# Mutating a nanobody against a DUF4258 protein

The target was a bacterial DUF4258 domain-containing protein, possibly represented here by just one domain.

Target sequence: MGSPEYVLTQHAREVLEKRGIPLEWIERALAFPETVEKDRVDPSLEHRLVRIPERGKVLRVVVNPKPHPMRVVTVFLDQRVVL

Starting nanobody, numbered sequentially along the chain: QVQLVESGGGLVQAGGSLRLSCAASGRTSDIASVGWFRQAQGKEREFVATINWIGGSTYYTNSVKGRFTISRDDATNTVYLQMNSLKPEDTAIYYCAAALVYSLSGYGSASAYNYWGQGTQVTVSS

Predicted complex (target, then binder):
Amino acid sequence: MGSPEYVLTQHAREVLEKRGIPLEWIERALAFPETVEKDRVDPSLEHRLVRIPERGKVLRVVVNPKPHPMRVVTVFLDQRVVL
Amino acid sequence: QVQLVESGGGLVQAGGSLRLSCAASGRTSDIASVGWFRQAQGKEREFVATINWIGGSTYYTNSVKGRFTISRDDATNTVYLQMNSLKPEDTAIYYCAAALVYSLSGYGSASAYNYWGQGTQVTVSS
């Protein structure tokens, strides 16, 4: 079995560059999420959350896991969440 | 839809240096990463190094760490492999490869790469 594959939407790419979020953090969330939540509006999307010890914050990765490769739609550091 | 052309190979004495270039053209906005592989005569193609298009993170096989450096020039869509302290066992055909998707653990597998150059020969003599 090959490893899971993913792509970034154009929006996600822009967010990563603007906010300086390394792919490594996204990959931690995709591979080993600490929490998975359903999106409140779009049932095809889920949110994968992981602590980022380097920043003392939680990364939220919004992903559509159904297509292959799966699609990362956006990412951000979510200051309201404590894991 | 992506074309890759390698250059910079040649004959060099052990301890010497070479810089390989990989010029990417076509739909380069679709590239997720570019890597270098090498194949010595009679052996399987092996991973050398890769660089992510976004963020510029780099990964190296253990035998080249500290000697080889992969880098990218965004203005020209060219990826370089600076090879220092070359050894006879580095002798191989070096291939540039481009992947269109990111993989959570597949950077070292040739099957993760969609486009390949024709290769450039590096020969390191003692």

All structures and binding outcomes below are computed predictions, and none was tested by experiment.

Step 1. Bearing the mutation serine 105 to alanine in CDR3, the binder was predicted to bind less strongly than the starting design, our first reference. Ser105 had formed a hydrogen bond with Ser3, in a loop near the target's N-terminus. Alanine lacks the hydroxyl and offers little surface in exchange, which may explain why the variant could not be placed reliably on the target. Serine was kept.

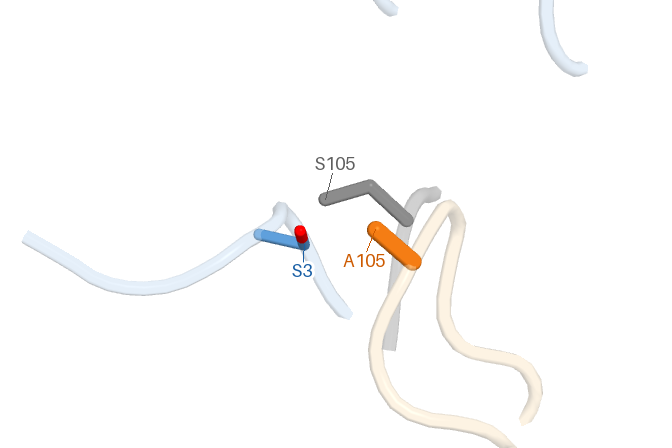
Serine 105 to alanine beside target Ser3, with the old side chain in gray, the new one in orange and target residues in blue. The close-ups each come from a single predicted structure, whose polar contacts are dashed; the discussion ignores those that don't recur across predictions.

Step 2. Our model estimated that serine 103 to isoleucine and serine 105 to tyrosine, both in CDR3, together boosted binding. Position 103 only grazed the target before and after. Tyr105 gave up the bond to target Ser3 and lay against the target's helical Glu27 and Ala31 and the adjoining Phe32. An aromatic ring suits such a largely nonpolar patch, although the two mutations were not tested separately. The pair became the reference.

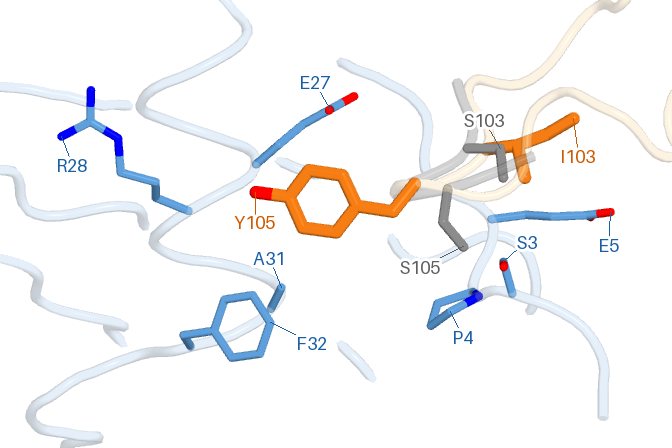
Serine 105 to tyrosine and serine 103 to isoleucine, with target Ser3, Glu27, Ala31 and Phe32.

Step 3. With tyrosine 102 to glutamate, leucine 104 to tyrosine and alanine 112 to glycine, all in CDR3, affinity was estimated to be far lower than the reference's. No dependable pose emerged. Tyr102 had made a backbone hydrogen bond with target Tyr6, as neighbouring strands do, while its ring rested on Tyr6, Leu8 and Leu23. Leu104 had bonded to the backbone of target Pro4 and nestled among Pro4, Tyr6, Glu27, Leu30 and Ala31, whereas Ala112 was peripheral. A charge on the first hydrophobic patch or extra bulk in the second could have been responsible. The variant was dropped.

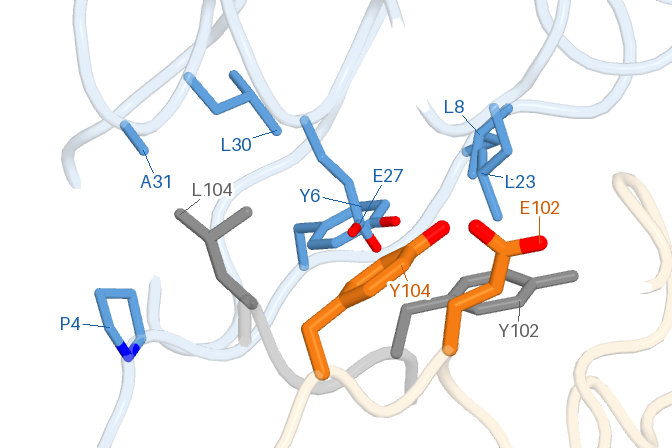
Leucine 104 to tyrosine and tyrosine 102 to glutamate, overlaid on the earlier pose near target Pro4, Tyr6, Leu23 and Leu30.

Step 4. For asparagine 52 to arginine in CDR2, the model expected binding to rise. Asn52 had leaned on target Leu23. The longer, positively charged arginine instead formed a salt bridge with target Glu27, and binder Tyr105 gained a backbone hydrogen bond with that same residue. Because this mutation came alone, it is good evidence that a positive charge suits this acidic spot. Arg52 joined the reference.

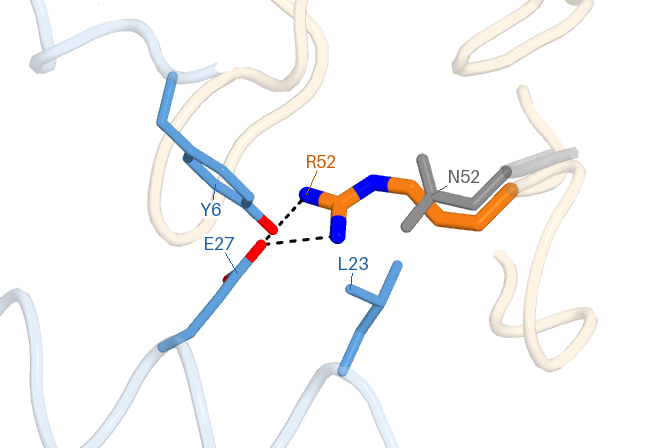
Asparagine 52 to arginine, with target Tyr6, Leu23 and Glu27.

Step 5. Were the binder to take on leucine 100 to phenylalanine, valine 101 to threonine and leucine 104 to valine in CDR3, the predicted result would be an improvement in binding. Position 100 still only brushed target Val7. Thr101, shaped much like valine, stayed on target Val7 and Pro69 but no longer packed on Glu5. Val104 kept the backbone bond to target Pro4 and leucine's packing partners, apart from Ala31. In CDR2, Ser57 gained a hydrogen bond to target Glu24. These contacts do not single out a cause, and all three mutations were carried forward.

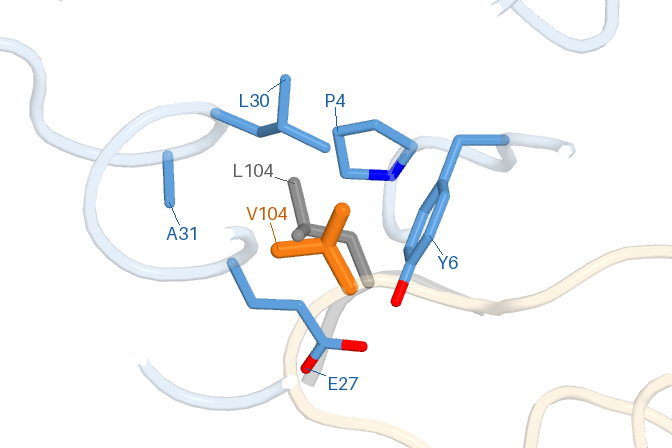
Leucine 104 to valine among target Pro4, Tyr6, Glu27, Leu30 and Ala31.

Step 6. With phenylalanine 100 to tryptophan, threonine 101 to isoleucine and tyrosine 102 to lysine, predicted binding strength seemed far lower than for the reference. The model found no convincing pose. Lysine would bring a flexible, charged chain to target Tyr6, Leu8 and Leu23, where a ring had sat, and the other mutations added bulk beside target Val7. Either effect could have disturbed the pairing with the target's strand. None was kept.

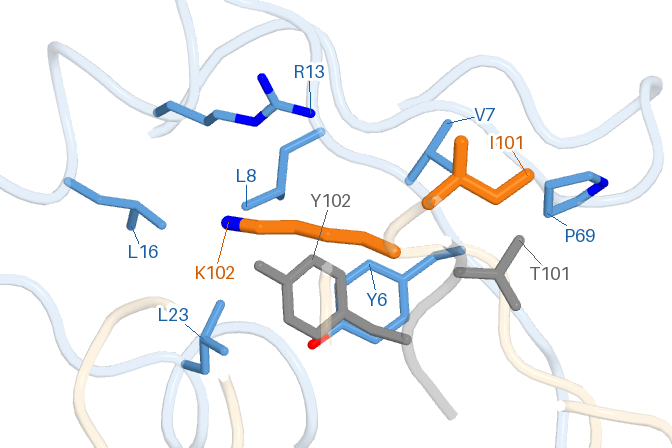
Tyrosine 102 to lysine and threonine 101 to isoleucine, overlaid on the earlier pose near target Tyr6, Val7, Leu8 and Pro69.

Step 7. Bearing isoleucine 54 to tryptophan in CDR2, plus tyrosine 102 to isoleucine and isoleucine 103 to arginine, the binder was predicted to bind less strongly. Ile102 preserved the backbone bond and packing with target Tyr6 but no longer reached Leu8 or Leu23. Trp54 stayed on target Arg13 and traded Leu23 for Val7 and Leu8. Arg103 lay against target Glu5, as isoleucine had, without forming a salt bridge.

Elsewhere, binder Val104 lost target Leu30 and Tyr105 lost Glu27. New contacts from binder Arg52, Thr101 and Tyr105 to target Leu23, Glu5 and Ser3, respectively, apparently did not compensate for this looser hold on the helix. The reference stood.

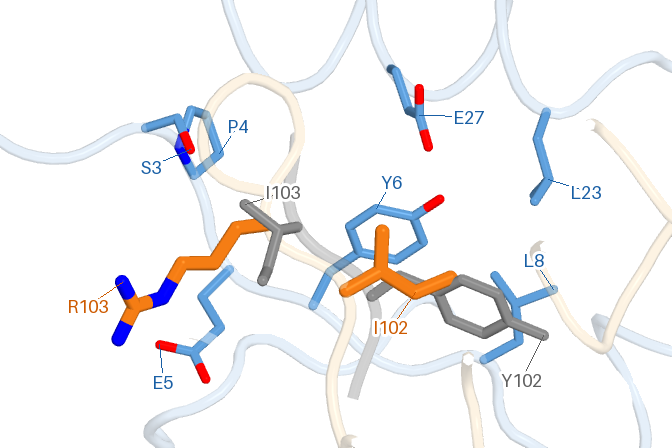
Tyrosine 102 to isoleucine and isoleucine 103 to arginine, with target Glu5, Tyr6, Leu8 and Leu23.

Step 8. Our model estimated that serine 29 to aspartate, tyrosine 59 to proline and isoleucine 103 to leucine greatly diminished binding. The variant had no trustworthy pose, which the old contacts do little to explain. Ser29 in CDR1 had only skimmed target Arg13, Tyr59 in CDR2 had no consistent partner, and Ile103 had rested on target Glu5. Proline restricts the backbone and cannot donate a backbone hydrogen bond, so it may have distorted the nanobody itself. The set was discarded.

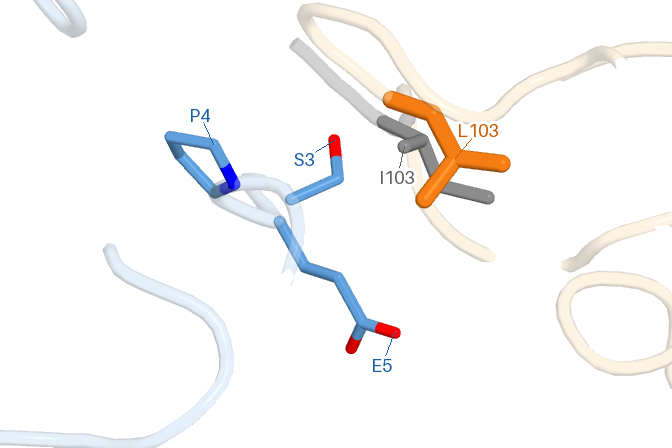
Isoleucine 103 to leucine, with target Ser3, Pro4 and Glu5.

Step 9. The affinity of a variant with arginine 52 to methionine, isoleucine 54 to arginine and threonine 101 to leucine was estimated to be far below the reference's. It could not be docked with confidence. Methionine cannot form the salt bridge to target Glu27. Arg54 would put a positive charge beside target Arg13, where isoleucine had packed on that residue and Leu23, and Leu101 would need more room at target Val7 and Pro69. Each was a plausible liability, and the reference was unchanged.

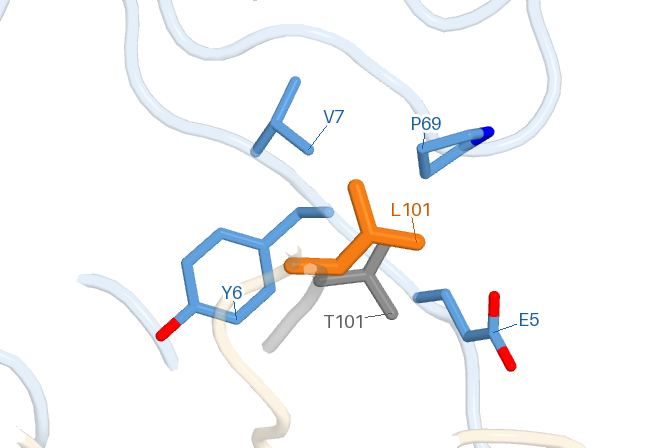
Threonine 101 to leucine, overlaid on the earlier pose near target Glu5, Val7 and Pro69.

Step 10. For tyrosine 102 to phenylalanine alone, the model expected binding to fall sharply. Removing just the hydroxyl left no reliable pose. The contacts do not explain this, since Tyr102's hydrogen bond to target Tyr6 used its backbone, and phenylalanine should still be able to cover Tyr6, Leu8 and Leu23. Even a conservative mutation needs checking. Tyrosine stayed.

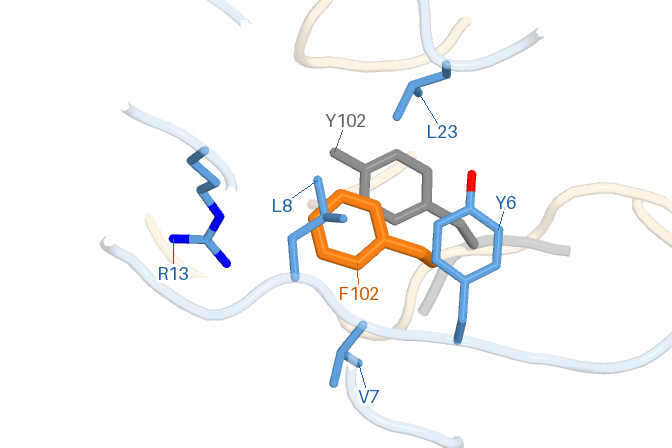
Tyrosine 102 to phenylalanine, overlaid on the earlier pose near target Tyr6, Leu8 and Leu23.

Step 11. Were the binder to take on arginine 52 to valine and tyrosine 105 to valine, the predicted result would be a large loss of binding. The model could not settle on a complex. Arg52 had supplied the salt bridge to target Glu27, while Tyr105 had bonded to Glu27 and the backbone of Arg28 and packed on Glu27 and Phe32. Short, uncharged valines probably left this part of the helix poorly held. Neither was adopted.

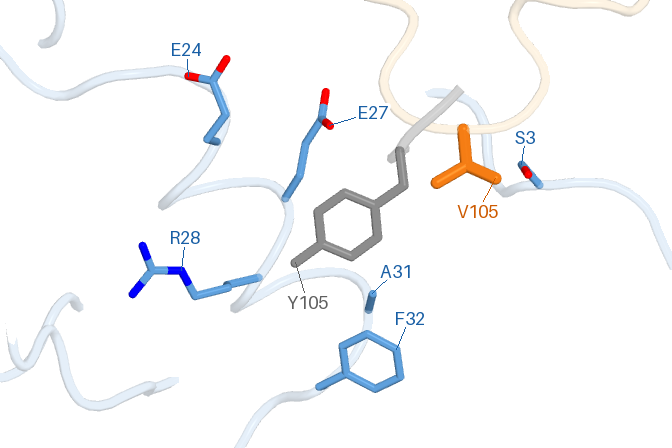
Tyrosine 105 to valine, overlaid on the earlier pose near target Glu27, Arg28 and Phe32.

Step 12. With threonine 101 to isoleucine and tyrosine 102 to isoleucine, modelled binding strength seemed far lower than for the reference. No credible pose remained along target Tyr6 and Val7. Ile102 had allowed one in step 7, so Ile101 may have added to the damage by crowding target Val7 and Pro69, though the accompanying mutations also differed. The reference was retained.

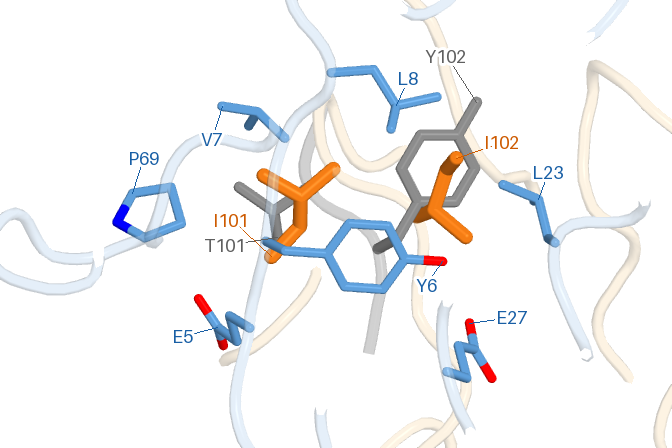
Tyrosine 102 and threonine 101 each to isoleucine, overlaid on the earlier pose near target Tyr6, Val7, Leu23 and Pro69.

Step 13. Bearing only threonine 101 to methionine, the binder was predicted to bind much less strongly. Its placement became uncertain. Valine and threonine, both short and branched close to the backbone, had fitted against target Val7 and Pro69. This isolated mutation suggests that the site needs a compact shape and that hydrophobicity is not enough. Thr101 remained.

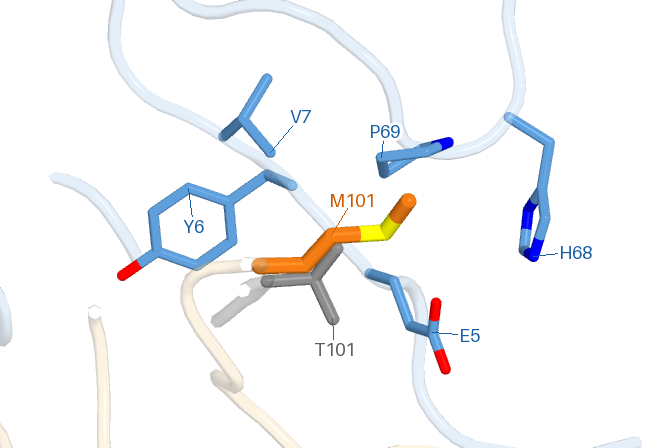
Threonine 101 to methionine, overlaid on the earlier pose near target Val7, His68 and Pro69.

Step 14. Our model estimated that serine 33 to threonine in CDR1, glycine 56 to serine in CDR2 and isoleucine 103 to serine boosted binding. Positions 33 and 56 had no lasting target contact before or after, and Ser103 gave up packing on target Glu5. Meanwhile, binder Thr101 gained a hydrogen bond to Glu5 and Arg52 added packing on target Leu23. The bond from Ser57 to target Glu24 and the backbone bond from Tyr105 to Glu27 were lost.

The benefit may have been indirect, through a small adjustment of the loops. Evidently isoleucine was dispensable at 103, which points tentatively to Tyr105 as the useful mutation in step 2. This variant became the reference.

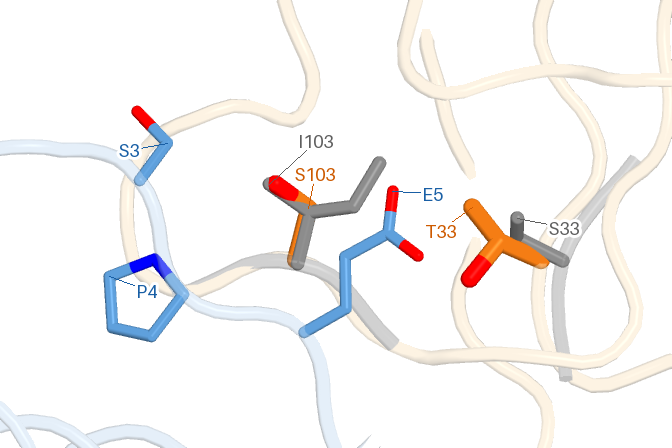
Isoleucine 103 to serine and serine 33 to threonine, with target Ser3, Pro4 and Glu5.

Step 15. With arginine 52 to asparagine, isoleucine 54 to tyrosine and serine 57 to valine, all in CDR2, affinity was estimated to be far lower than the reference's. Asn52 still touched target Leu23, but the Glu27 salt bridge was gone. Tyr54 packed on and hydrogen-bonded to target Arg13 while losing Leu16 and Leu23, and position 57 remained out of steady contact. Binder Tyr105 regained its backbone bond to Glu27, whereas Thr101 lost its bond to target Glu5. The new hydrogen bonds seemed a poor exchange for charge pairing and hydrophobic packing, and the variant was set aside.

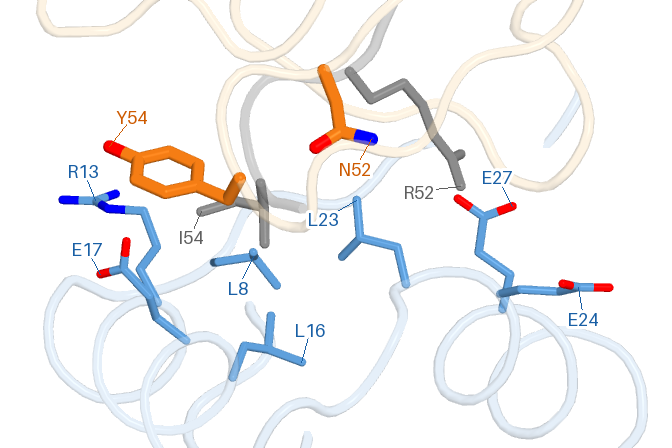
Isoleucine 54 to tyrosine and arginine 52 to asparagine, with target Arg13, Leu16, Leu23 and Glu27.

Step 16. For tyrosine 105 to histidine, the model expected binding to fall steeply. Tyrosine had covered target Glu27, Ala31 and Phe32, but histidine merely grazed Ser3. The bond from binder Thr101 to target Glu5 also disappeared. The smaller, more polar ring was probably a poor match for that patch, so Tyr105 was kept.

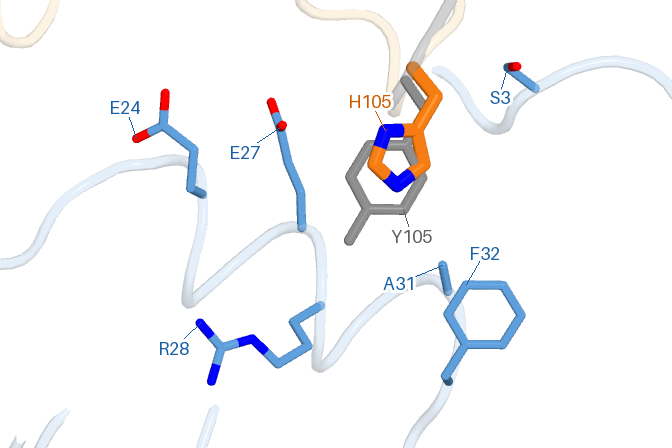
Tyrosine 105 to histidine, with target Ser3, Glu27, Ala31 and Phe32.

Step 17. Were the binder to take on tyrosine 105 to tryptophan and glycine 106 to alanine, the predicted result would be a large loss of binding. Trp105 reached target Ala31 and Phe32 but not Glu27, and binder Thr101 again lost its bond to target Glu5. Ala106, like glycine, made only glancing contact with target Ser3. The larger ring may have fitted poorly, or losing glycine's flexibility may have strained CDR3. Both were left behind.

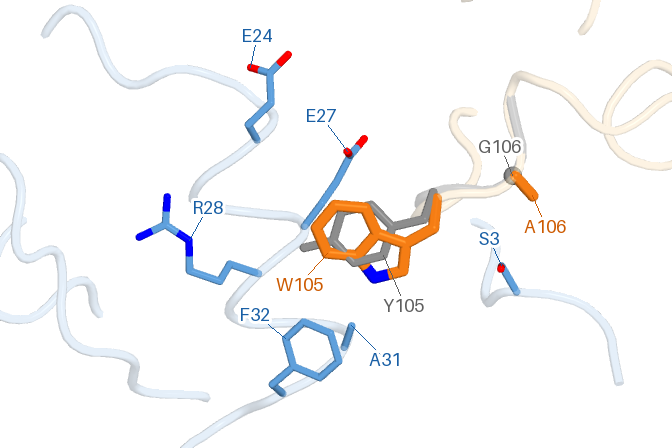
Tyrosine 105 to tryptophan and glycine 106 to alanine, with target Ser3, Glu27, Ala31 and Phe32.

Step 18. With threonine 101 to arginine and tyrosine 102 to valine, predicted binding strength seemed far lower than for the reference. No pose was well supported. Arginine could in principle pair with target Glu5, but it is much longer than the threonine that had bonded there and fitted against Val7 and Pro69. Valine was probably too short to span target Tyr6, Leu8 and Leu23. The pair was not kept.

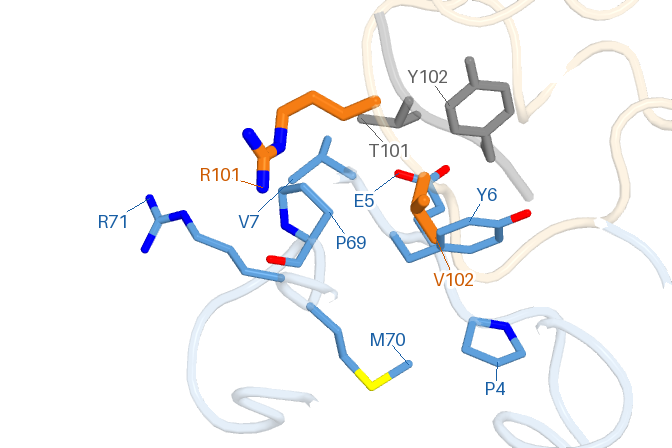
Tyrosine 102 to valine and threonine 101 to arginine, overlaid on the earlier pose near target Glu5, Tyr6, Val7 and Pro69.

The best design was therefore the reference from step 14, which differed from the start by Thr33, Arg52, Ser56, Phe100, Thr101, Val104 and Tyr105. It was predicted to bind far better than the starting nanobody, with moderate confidence in the modelled interface.

Final sequence: QVQLVESGGGLVQAGGSLRLSCAASGRTSDIATVGWFRQAQGKEREFVATIRWIGSSTYYTNSVKGRFTISRDDATNTVYLQMNSLKPEDTAIYYCAAAFTYSVYGYGSASAYNYWGQGTQVTVSS

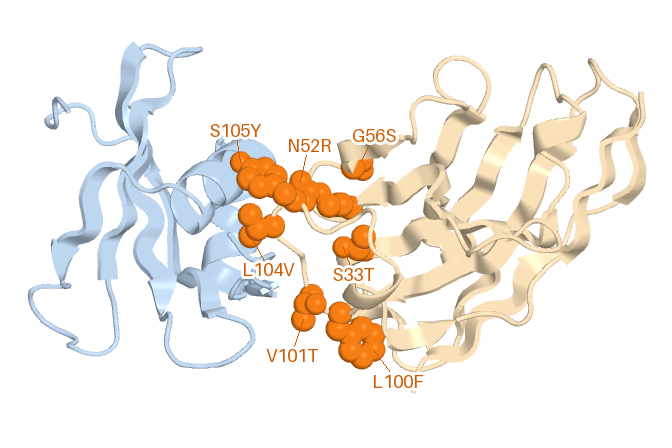
The final complex, with the target in pale blue, the binder in pale orange and side chains that differ from the start as orange spheres.

For this target, the predictions favor a CDR3 that runs along the N-terminal strand, with backbone hydrogen bonds from binder positions 102 and 104 to target Tyr6 and Pro4. They favor a short, branched threonine or valine at 101 against target Val7 and Pro69, and specifically tyrosine at 102 over target Tyr6, Leu8 and Leu23. Position 104 suits valine or leucine among target Pro4, Tyr6, Glu27 and Leu30, and 105 suits tyrosine across target Glu27, Ala31 and Phe32. In CDR2, they favor arginine at 52 to pair with target Glu27, and isoleucine at 54 against target Arg13, Leu16 and Leu23.

The predictions argue against a longer side chain at 101, giving up the charge at 52, and replacing either tyrosine, even with another aromatic residue. Bulky or charged residues at 54, tyrosine at 104 and proline at 59 also warrant caution, although they were only tried alongside other mutations.